# Reading an antibody interface on an SCP2 domain

The surface this antibody covers is a largely nonpolar patch, rich in methionine, formed by two helical stretches near the C-terminus of an SCP2 domain-containing protein from Myxococcota. The binder is an Fv, made of a VH and a VL domain. Every structure and outcome described here is a prediction, with no binding measurements behind it.

Target: MAETREFFEKYMPEKLVEKPNLVNEVKAVFRFDVTGAGIWVIDLKTPPGAVSEVVGDPPPADCVITVGKADWETVLDKPSYAMQLFMTGKLKASNIGLAMALQKILG

Starting design: VH: EVQLVESGGDLVKPGGSLKLSCAASRFTFSSNGMSWVRQTPDKRLEWVATILVDSSQKYYPDSVKGRFTISRDNAKNTLYLQMSSLRSEDTAMYYCARPKPDDGDYWGQGTSVTVSS VL: DVVMTQTPLSLPVSLGDQASISCRSSQSVDPDSIFTLFHWYLQKPGQSPKVLMYKISNRASGVSDRFSGSGSGTDFTLKISRVEAEDLGVYFCSQRNLISQTFGAGTKLELK

A model of the two together, with the target as the first chain:
Amino acid sequence: MAETREFFEKYMPEKLVEKPNLVNEVKAVFRFDVTGAGIWVIDLKTPPGAVSEVVGDPPPADCVITVGKADWETVLDKPSYAMQLFMTGKLKASNIGLAMALQKILG
Amino acid sequence: EVQLVESGGDLVKPGGSLKLSCAASRFTFSSNGMSWVRQTPDKRLEWVATILVDSSQKYYPDSVKGRFTISRDNAKNTLYLQMSSLRSEDTAMYYCARPKPDDGDYWGQGTSVTVSS
Amino acid sequence: DVVMTQTPLSLPVSLGDQASISCRSSQSVDPDSIFTLFHWYLQKPGQSPKVLMYKISNRASGVSDRFSGSGSGTDFTLKISRVEAEDLGVYFCSQRNLISQTFGAGTKLELK
């Protein structure tokens, strides 16, 4: 879970199965631009939700999260650091209101 | 320790304009989001504006939106609040603050703004 | 809109008394929340407000262990086990997120 690829490829797909109402709670598409690792989309708008790695041009999303690999893996290990990373600009969000739903994604 | 020193508070007439400054030192200013908070004469505290590290991300409550503009000059370690169309209800002590969720905020000593006929 | 309701608004005490201040928030804050945080501030006479307690129960640097904060959901309490003269002033509760902050009306702790 502290490893970027494992989070997007294993943990999140399992979470979507285990928590089927997460889509209804969030109702948005997130794109994670993880510098040094890759780009992933978490679709929490279209039931039952989906996670995919971006190949080629990044698609639009309701909220784009930009963060470095090391900082992202720190957040995966200790989600409480996400707010400090926001306040220091190391974790950026294109829609700050939707970024607060990261608590539901990381939790 | 963090230091925040506000200046530029004054007596102005309704409809007037004023620009507040906050000199920051003893922390990396360019790596921190910053806020203004005011205290009205009845001692109530009200958040006024926030600017993130990306200086284009600025946020305001409805009470000042369209009248106040927060800005920053990272080269000078200075935060600003441009106030226009001032009203008597804008009378307050204005504090510069550095929010820090993991160990609390730091606030300056404030600068006084009085809006009176 | 978040509304923070403090009670009482005025709290007269004698030195040595136990004191308790309540704050109710219109939006829930859990102790493990990462994007909505609850703090207490103290404003001593002639000074700017300063953080007293952060994240509900953590004392800011230099704050006496006579202060304790508790609560979850919408109901929060600040307790002073034995009031000393340096504790006098106005106490504010606050809820904040990434960009904004809301404060209670304040509780004035003052001598009888």

Numbering runs sequentially along each chain, rather than by an antibody scheme. Binder residues carry VH or VL; unprefixed residues belong to the target.

Initially, VH meets M83, M87, T88 and I96, while CDR-L1 and CDR-L3 of VL spread from P79 to Q103. Each variant is made from, and compared with, the working design, the best so far.

## Variant 1

VL S33L + VL I34N + VL I99V comes out behind in the prediction and is dropped. Beforehand, in CDR-L1, VL S33 grazes Q103 and VL I34 rests against P79, S80 and Q103, while VL I99 in CDR-L3 meets I96. The variant has no reliable binding pose, so its contacts are unknown. Putting polar asparagine beside a proline ring may cost nonpolar contact, but any of the three replacements could be responsible.

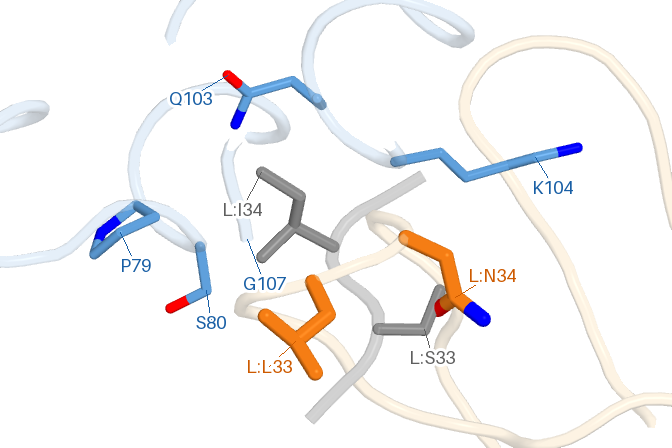
VL I34N and VL S33L near P79, S80 and Q103, with old side chains gray, new ones orange and target residues blue. These views use one predicted model apiece and draw its polar contacts as dashes; a bond that most other predictions lack is treated as absent in the text.

## Variant 2

With VH P101A + VL I34V + VL L98I, predicted affinity is lower. In the working design, VH P101 of CDR-H3 lies on M83, and VL L98 of CDR-L3 touches M83, F86, I96 and M100. Again the complex cannot be modelled with confidence. Two side chains shrink and the third shifts its branch point, so the interface may depend on shape as well as hydrophobicity.

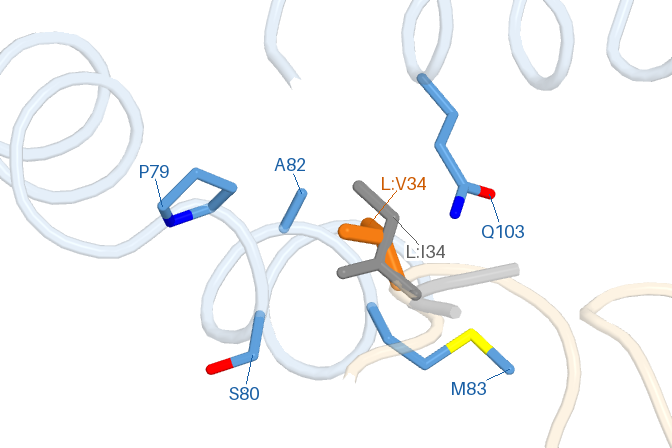
VL I34V beside P79, S80, A82, M83 and Q103.

## Variant 3

The calculation disfavors VH S31M + VH Q57Y. In CDR-H1, methionine only brushes T88, as serine does. In CDR-H2, tyrosine turns the glutamine's marginal contact with I96 into real packing. That apparent gain leaves the setback unexplained, and the starting design stays.

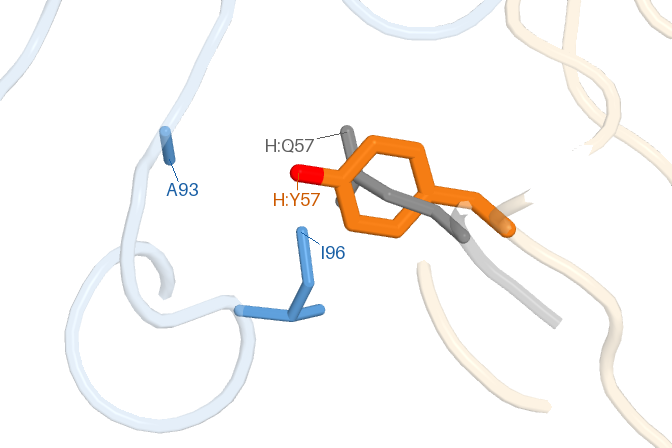
VH Q57Y next to A93 and I96.

## Variant 4

VH S31D + VH L52F + VL S33D comes out ahead in the prediction and becomes the working design. VH L52 in CDR-H2 has no consistent target contact, whereas the larger phenylalanine reaches I96. Nearby, VH Q57 gains a hydrogen bond to the A93 backbone. The aspartates stay peripheral, VH D31 skimming M87, T88 and G89, and VL D33 skimming Q103. Covering nonpolar I96 with a ring is a plausible benefit, although no replacement is tested alone.

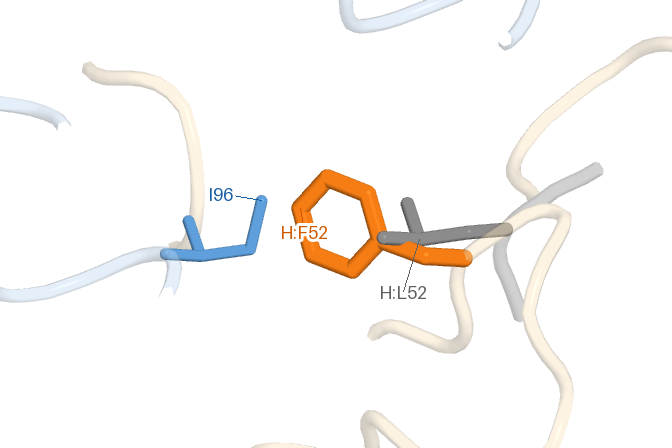
VH L52F alongside I96.

## Variant 5

VH G33A is predicted to be beneficial and is carried forward. This CDR-H1 glycine forms a backbone-to-backbone hydrogen bond with M87. Alanine keeps the bond and adds a methyl group against the methionine, probably filling a small gap without pushing the backbones apart. Elsewhere, the VL I34 backbone gains a hydrogen bond to Q103.

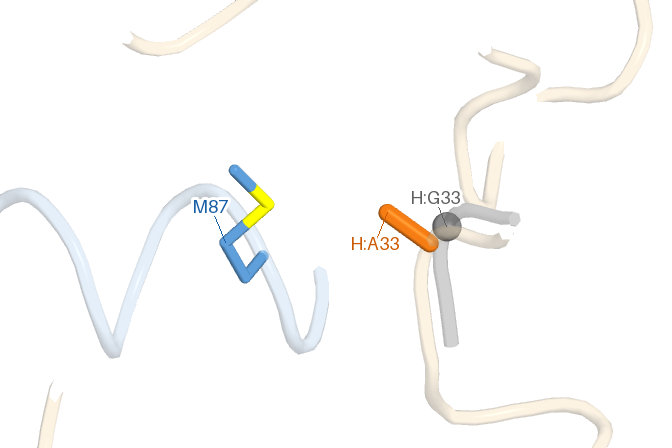
VH G33A facing M87.

## Variant 6

After VL L98F, predicted affinity is much lower. The leucine sits among M83, F86, I96 and M100, and with phenylalanine no trustworthy pose emerges. A broad, rigid ring probably does not fit a space that suits leucine, even though both are hydrophobic.

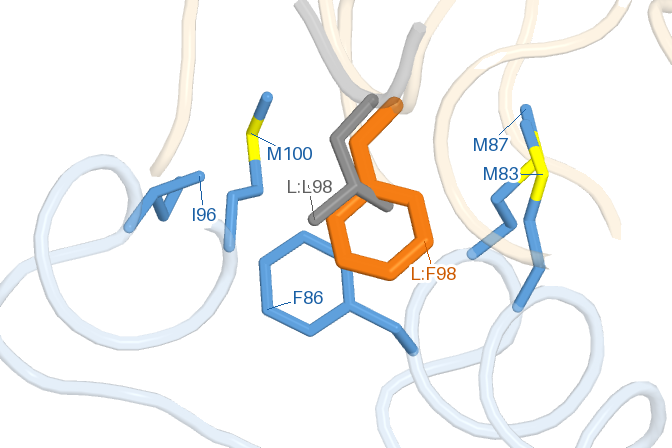
VL L98F among M83, F86, M87, I96 and M100.

## Variant 7

VL D33Q + VL I99L is predicted to be neutral, so the working design stands. VL position 33 trades a glancing contact with Q103 for one with S80. VL I99 touches I96 and M100, while leucine touches I96 and G97. Three VH residues gain packing, but VL I34 loses both its S80 contact and its hydrogen bond to Q103. These shifts may simply offset one another.

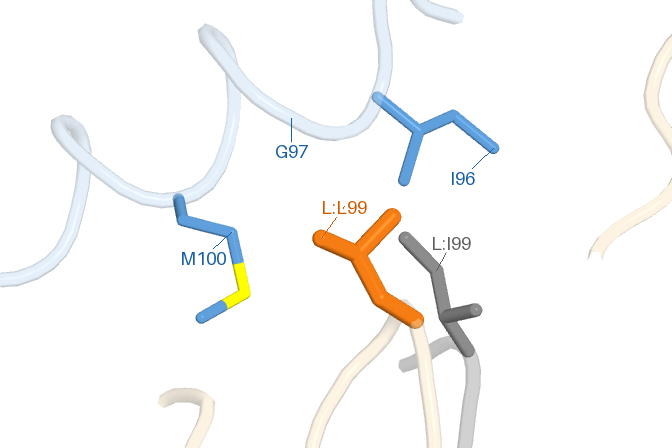
VL I99L near I96, G97 and M100.

## Variant 8

The single replacement VL F35Y is disfavored by the calculation. This CDR-L1 phenylalanine nestles against A82, M83, F86, M100 and L102. Tyrosine keeps F86 and M100 and reaches Q103, but loses the other three, and the VL I34 hydrogen bond also disappears. A hydroxyl is costly to bury without a partner, which may be why the ring sits differently in this nonpolar site.

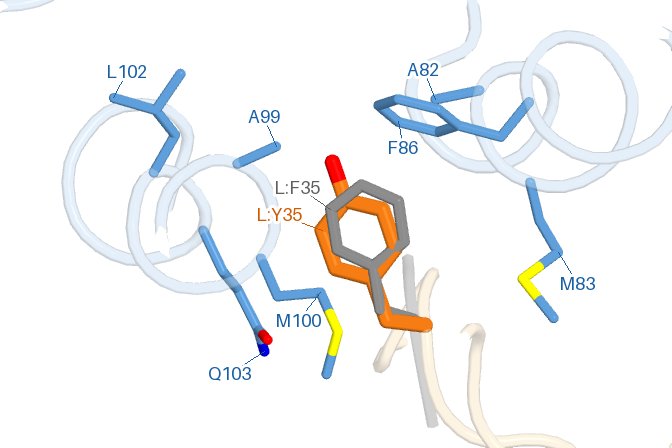
VL F35Y surrounded by A82, M83, F86, M100, L102 and Q103.

## Variant 9

VL L98P falls far behind in the prediction. Proline still touches M83, F86 and M100 but no longer reaches I96. In CDR-L1, VL F35 loses L102 and VL I34 loses its hydrogen bond. Proline is compact and constrains the backbone, so together with variant 6 this suggests that the site needs leucine's particular reach and flexibility.

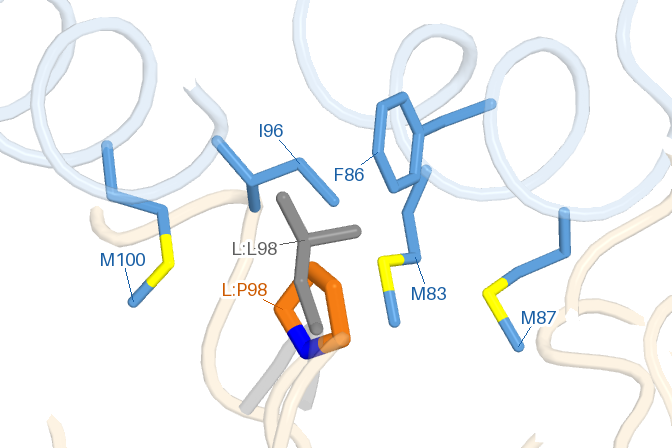
VL L98P among M83, F86, M87, I96 and M100.

## Variant 10

VL I99Y leaves predicted affinity essentially unchanged and is not adopted. Isoleucine contacts I96 and M100, whereas tyrosine keeps only M100, and VL I34 slips off S80. Unlike its neighbor VL L98, this position seems to have room for quite different side chains.

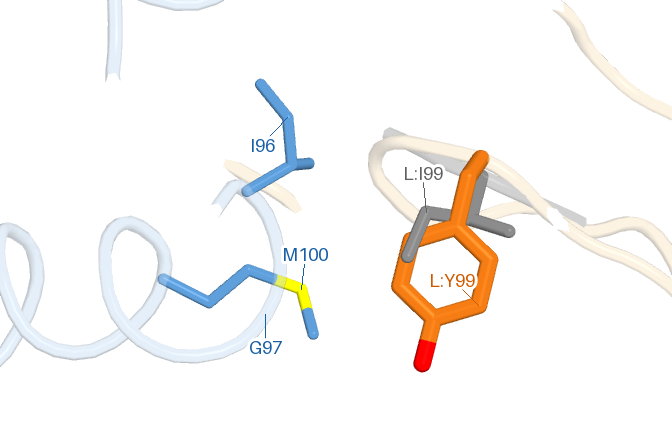
VL I99Y near I96, G97 and M100.

## Variant 11

VH A33L + VH P99L + VL L37F is predicted to be deleterious. VH L33 still lies against M87, but the backbone hydrogen bond is gone. In CDR-H3, leucine only grazes M87, on which the proline packs firmly. Phenylalanine preserves the M83 contact of VL L37 in CDR-L1. A new salt bridge between VH D54 and K92 does not compensate. Extra bulk may hold the antibody away from M87, though the replacements cannot be judged separately.

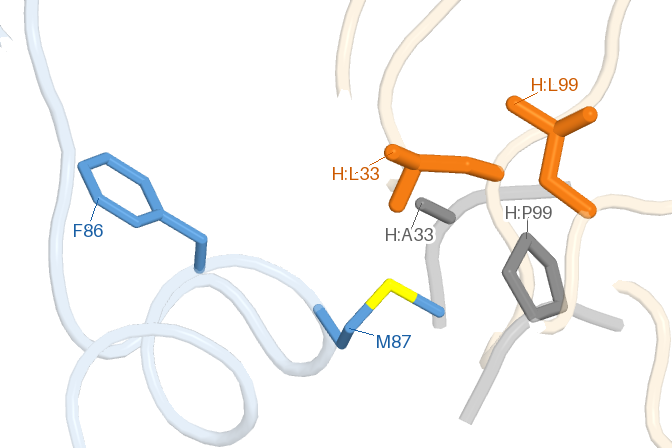
VH A33L and VH P99L beside F86 and M87.

## Variant 12

With VH Y59N + VH K100L, predicted affinity is higher, and this becomes the working design. In CDR-H3, a lysine that scarcely reaches Q84 gives way to a leucine packed on M87, a good match for methionine's nonpolar side chain. In CDR-H2, asparagine gives up most of the tyrosine's contact with I96. Meanwhile VH Q57 packs on I96 and hydrogen-bonds to the S94 backbone, and VH F52 gains M87. These gains seem to outweigh several lost VL contacts, but the credit belongs to the pair.

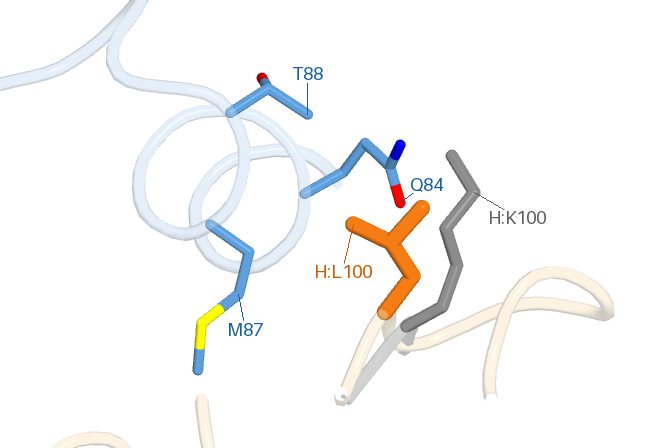
VH K100L near Q84, M87 and T88.

## Variant 13

The calculation favors VH D105I, which joins the working design. Neither side chain at this CDR-H3 position makes a lasting target contact. Elsewhere, VL R96 in CDR-L3 now packs on M83 and VL L98 regains I96, while VH Q57 and VL D33 lose some packing. The effect is presumably indirect, perhaps through loop shape or the removal of a charge; the contacts do not settle it.

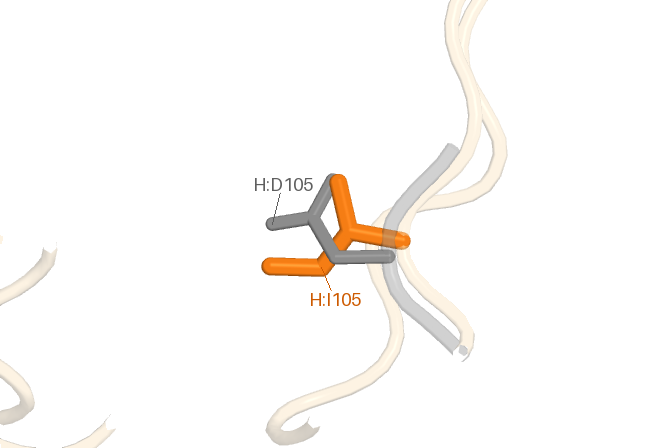
VH D105I, with no target residue close enough to be drawn.

## Variant 14

VH D102G lowers predicted affinity. The CDR-H3 aspartate only just touches Q84, glycine makes no steady contact, and VL F35 picks up A82. Such small changes hardly explain the result. Glycine may loosen the loop that positions VH L100 and VH P101.

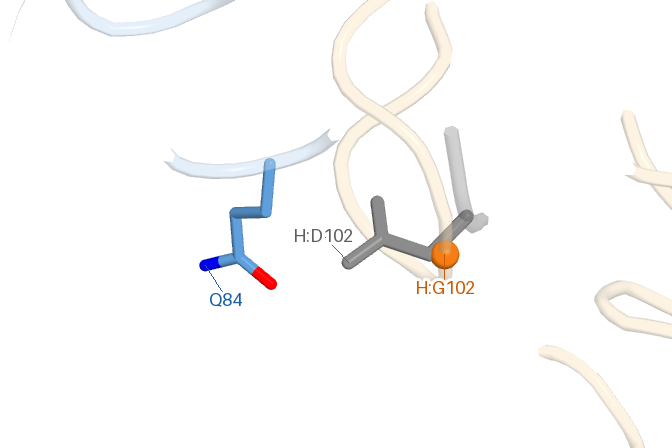
VH D102G near Q84.

## Variant 15

The prediction puts VH P101F behind the working design. Proline packs against M83, Q84 and M87; phenylalanine retains the first two but misses M87. VH Q57 also loses a hydrogen bond to the I96 backbone. The small ring probably both fits this helix face and holds CDR-H3 in shape.

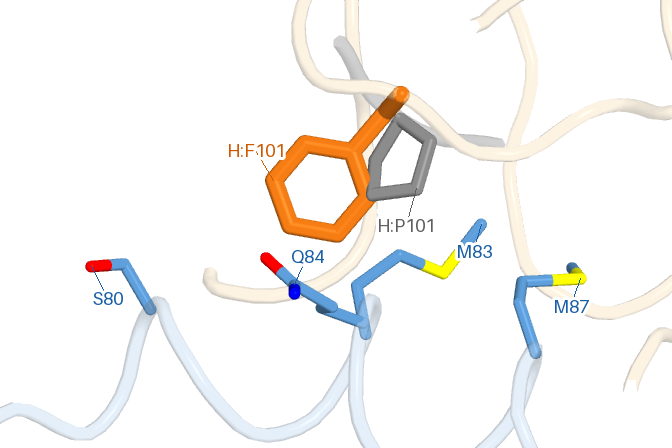
VH P101F against S80, M83, Q84 and M87.

## Variant 16

VH Q57E + VL R96H is predicted to be strongly deleterious. Glutamine hydrogen-bonds to the backbone of S94 and I96, whereas glutamate merely packs on I96. Lacking the amide NH₂, it cannot donate to backbone carbonyls, which may explain the lost bonds. Histidine, shorter than arginine, loses the contact with M83. Either replacement, or both, could account for the drop.

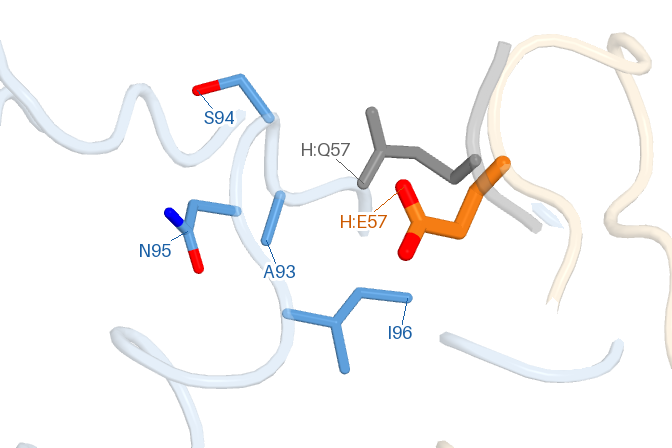
VH Q57E beside A93, S94, N95 and I96.

## Variant 17

The calculation strongly disfavors VH F52Q + VL I34A + VL F35L. Glutamine touches F86 instead of the M87 and I96 covered by VH F52. VL A34 keeps P79 and Q103 but loses L102, and VL L35 exchanges F86 and L102 for A82 and Q103. VH P101 and VL R96 also lose methionine contacts. Reducing three hydrophobic side chains at once likely leaves the patch poorly covered.

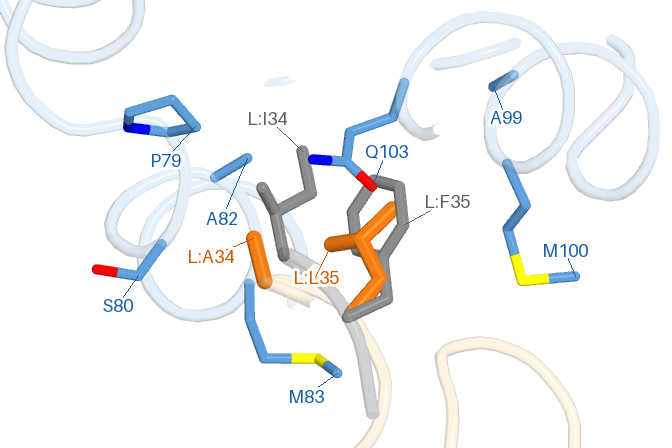
VL F35L and VL I34A near P79, A82, M83, M100 and Q103.

## Variant 18

For VH F52M + VL D33S + VL I34W, predicted affinity is lower. VL I34 touches P79, L102 and Q103, while tryptophan spreads over W72, V75, P79, A82 and L106 and forms a backbone hydrogen bond with M83. VL S33 remains peripheral. However, VH M52 leaves M87 and I96 for F86, VH Q57 loses both its hydrogen bonds, and VH P101 loses M87. The VH losses may outweigh the VL gains, leaving the tryptophan's own value unknown.

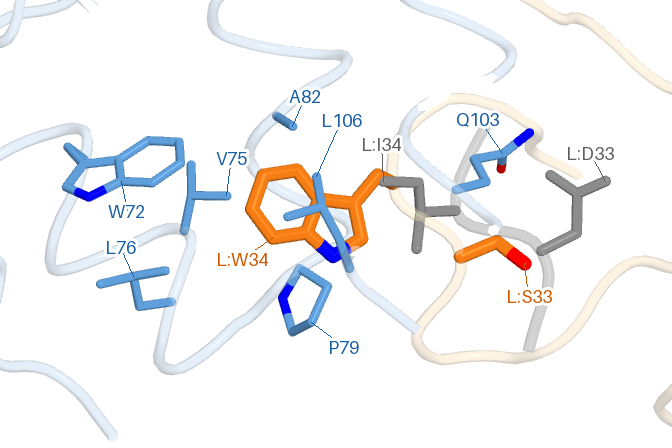
VL I34W and VL D33S near W72, V75, P79, A82, Q103 and L106.

## What the predictions favor on this target

The best design overall is variant 13, which carries VH S31D + VH G33A + VH L52F + VH Y59N + VH K100L + VH D105I + VL S33D. It has a confidently modelled interface and comes out far ahead of the start in the prediction.

Final design: VH: EVQLVESGGDLVKPGGSLKLSCAASRFTFSDNAMSWVRQTPDKRLEWVATIFVDSSQKNYPDSVKGRFTISRDNAKNTLYLQMSSLRSEDTAMYYCARPLPDDGIYWGQGTSVTVSS VL: DVVMTQTPLSLPVSLGDQASISCRSSQSVDPDDIFTLFHWYLQKPGQSPKVLMYKISNRASGVSDRFSGSGSGTDFTLKISRVEAEDLGVYFCSQRNLISQTFGAGTKLELK

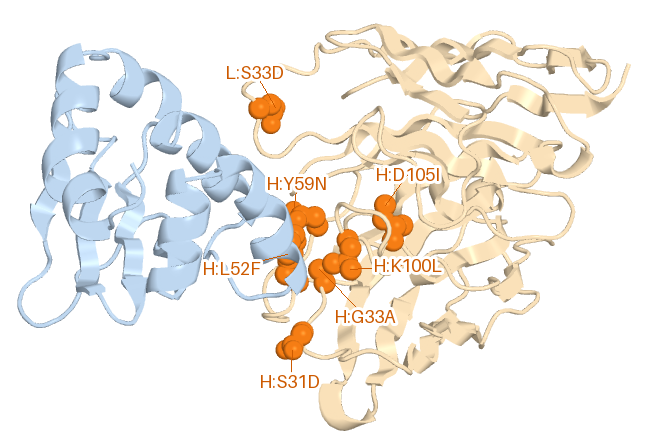
The whole final complex, with the target pale blue, the binder pale orange and side chains that differ from the start as orange spheres.

The predictions favor closely fitted nonpolar side chains over M83, F86, M87, I96, M100 and L102. On VL, that means phenylalanine at 35 and leucine at 98, flanked by I34 and R96 of the same chain. VL position 99 is more tolerant.

Around M87, they favor VH A33, small enough to keep its backbone hydrogen bond, and compact VH P101. Hydrophobic VH F52 and VH L100, and the hydrogen-bonding amide of VH Q57, complete the VH side, although their support comes from combined replacements. Away from direct packing, CDR-H3 does better in the calculation with isoleucine at VH 105 and aspartate retained at VH 102.

The changes to avoid, by these predictions, are a hydroxyl at VL 35, phenylalanine or proline at VL 98, phenylalanine at VH 101, glycine at VH 102, and combinations that gain new contacts at the expense of the hold on M87 and the S94–I96 backbone.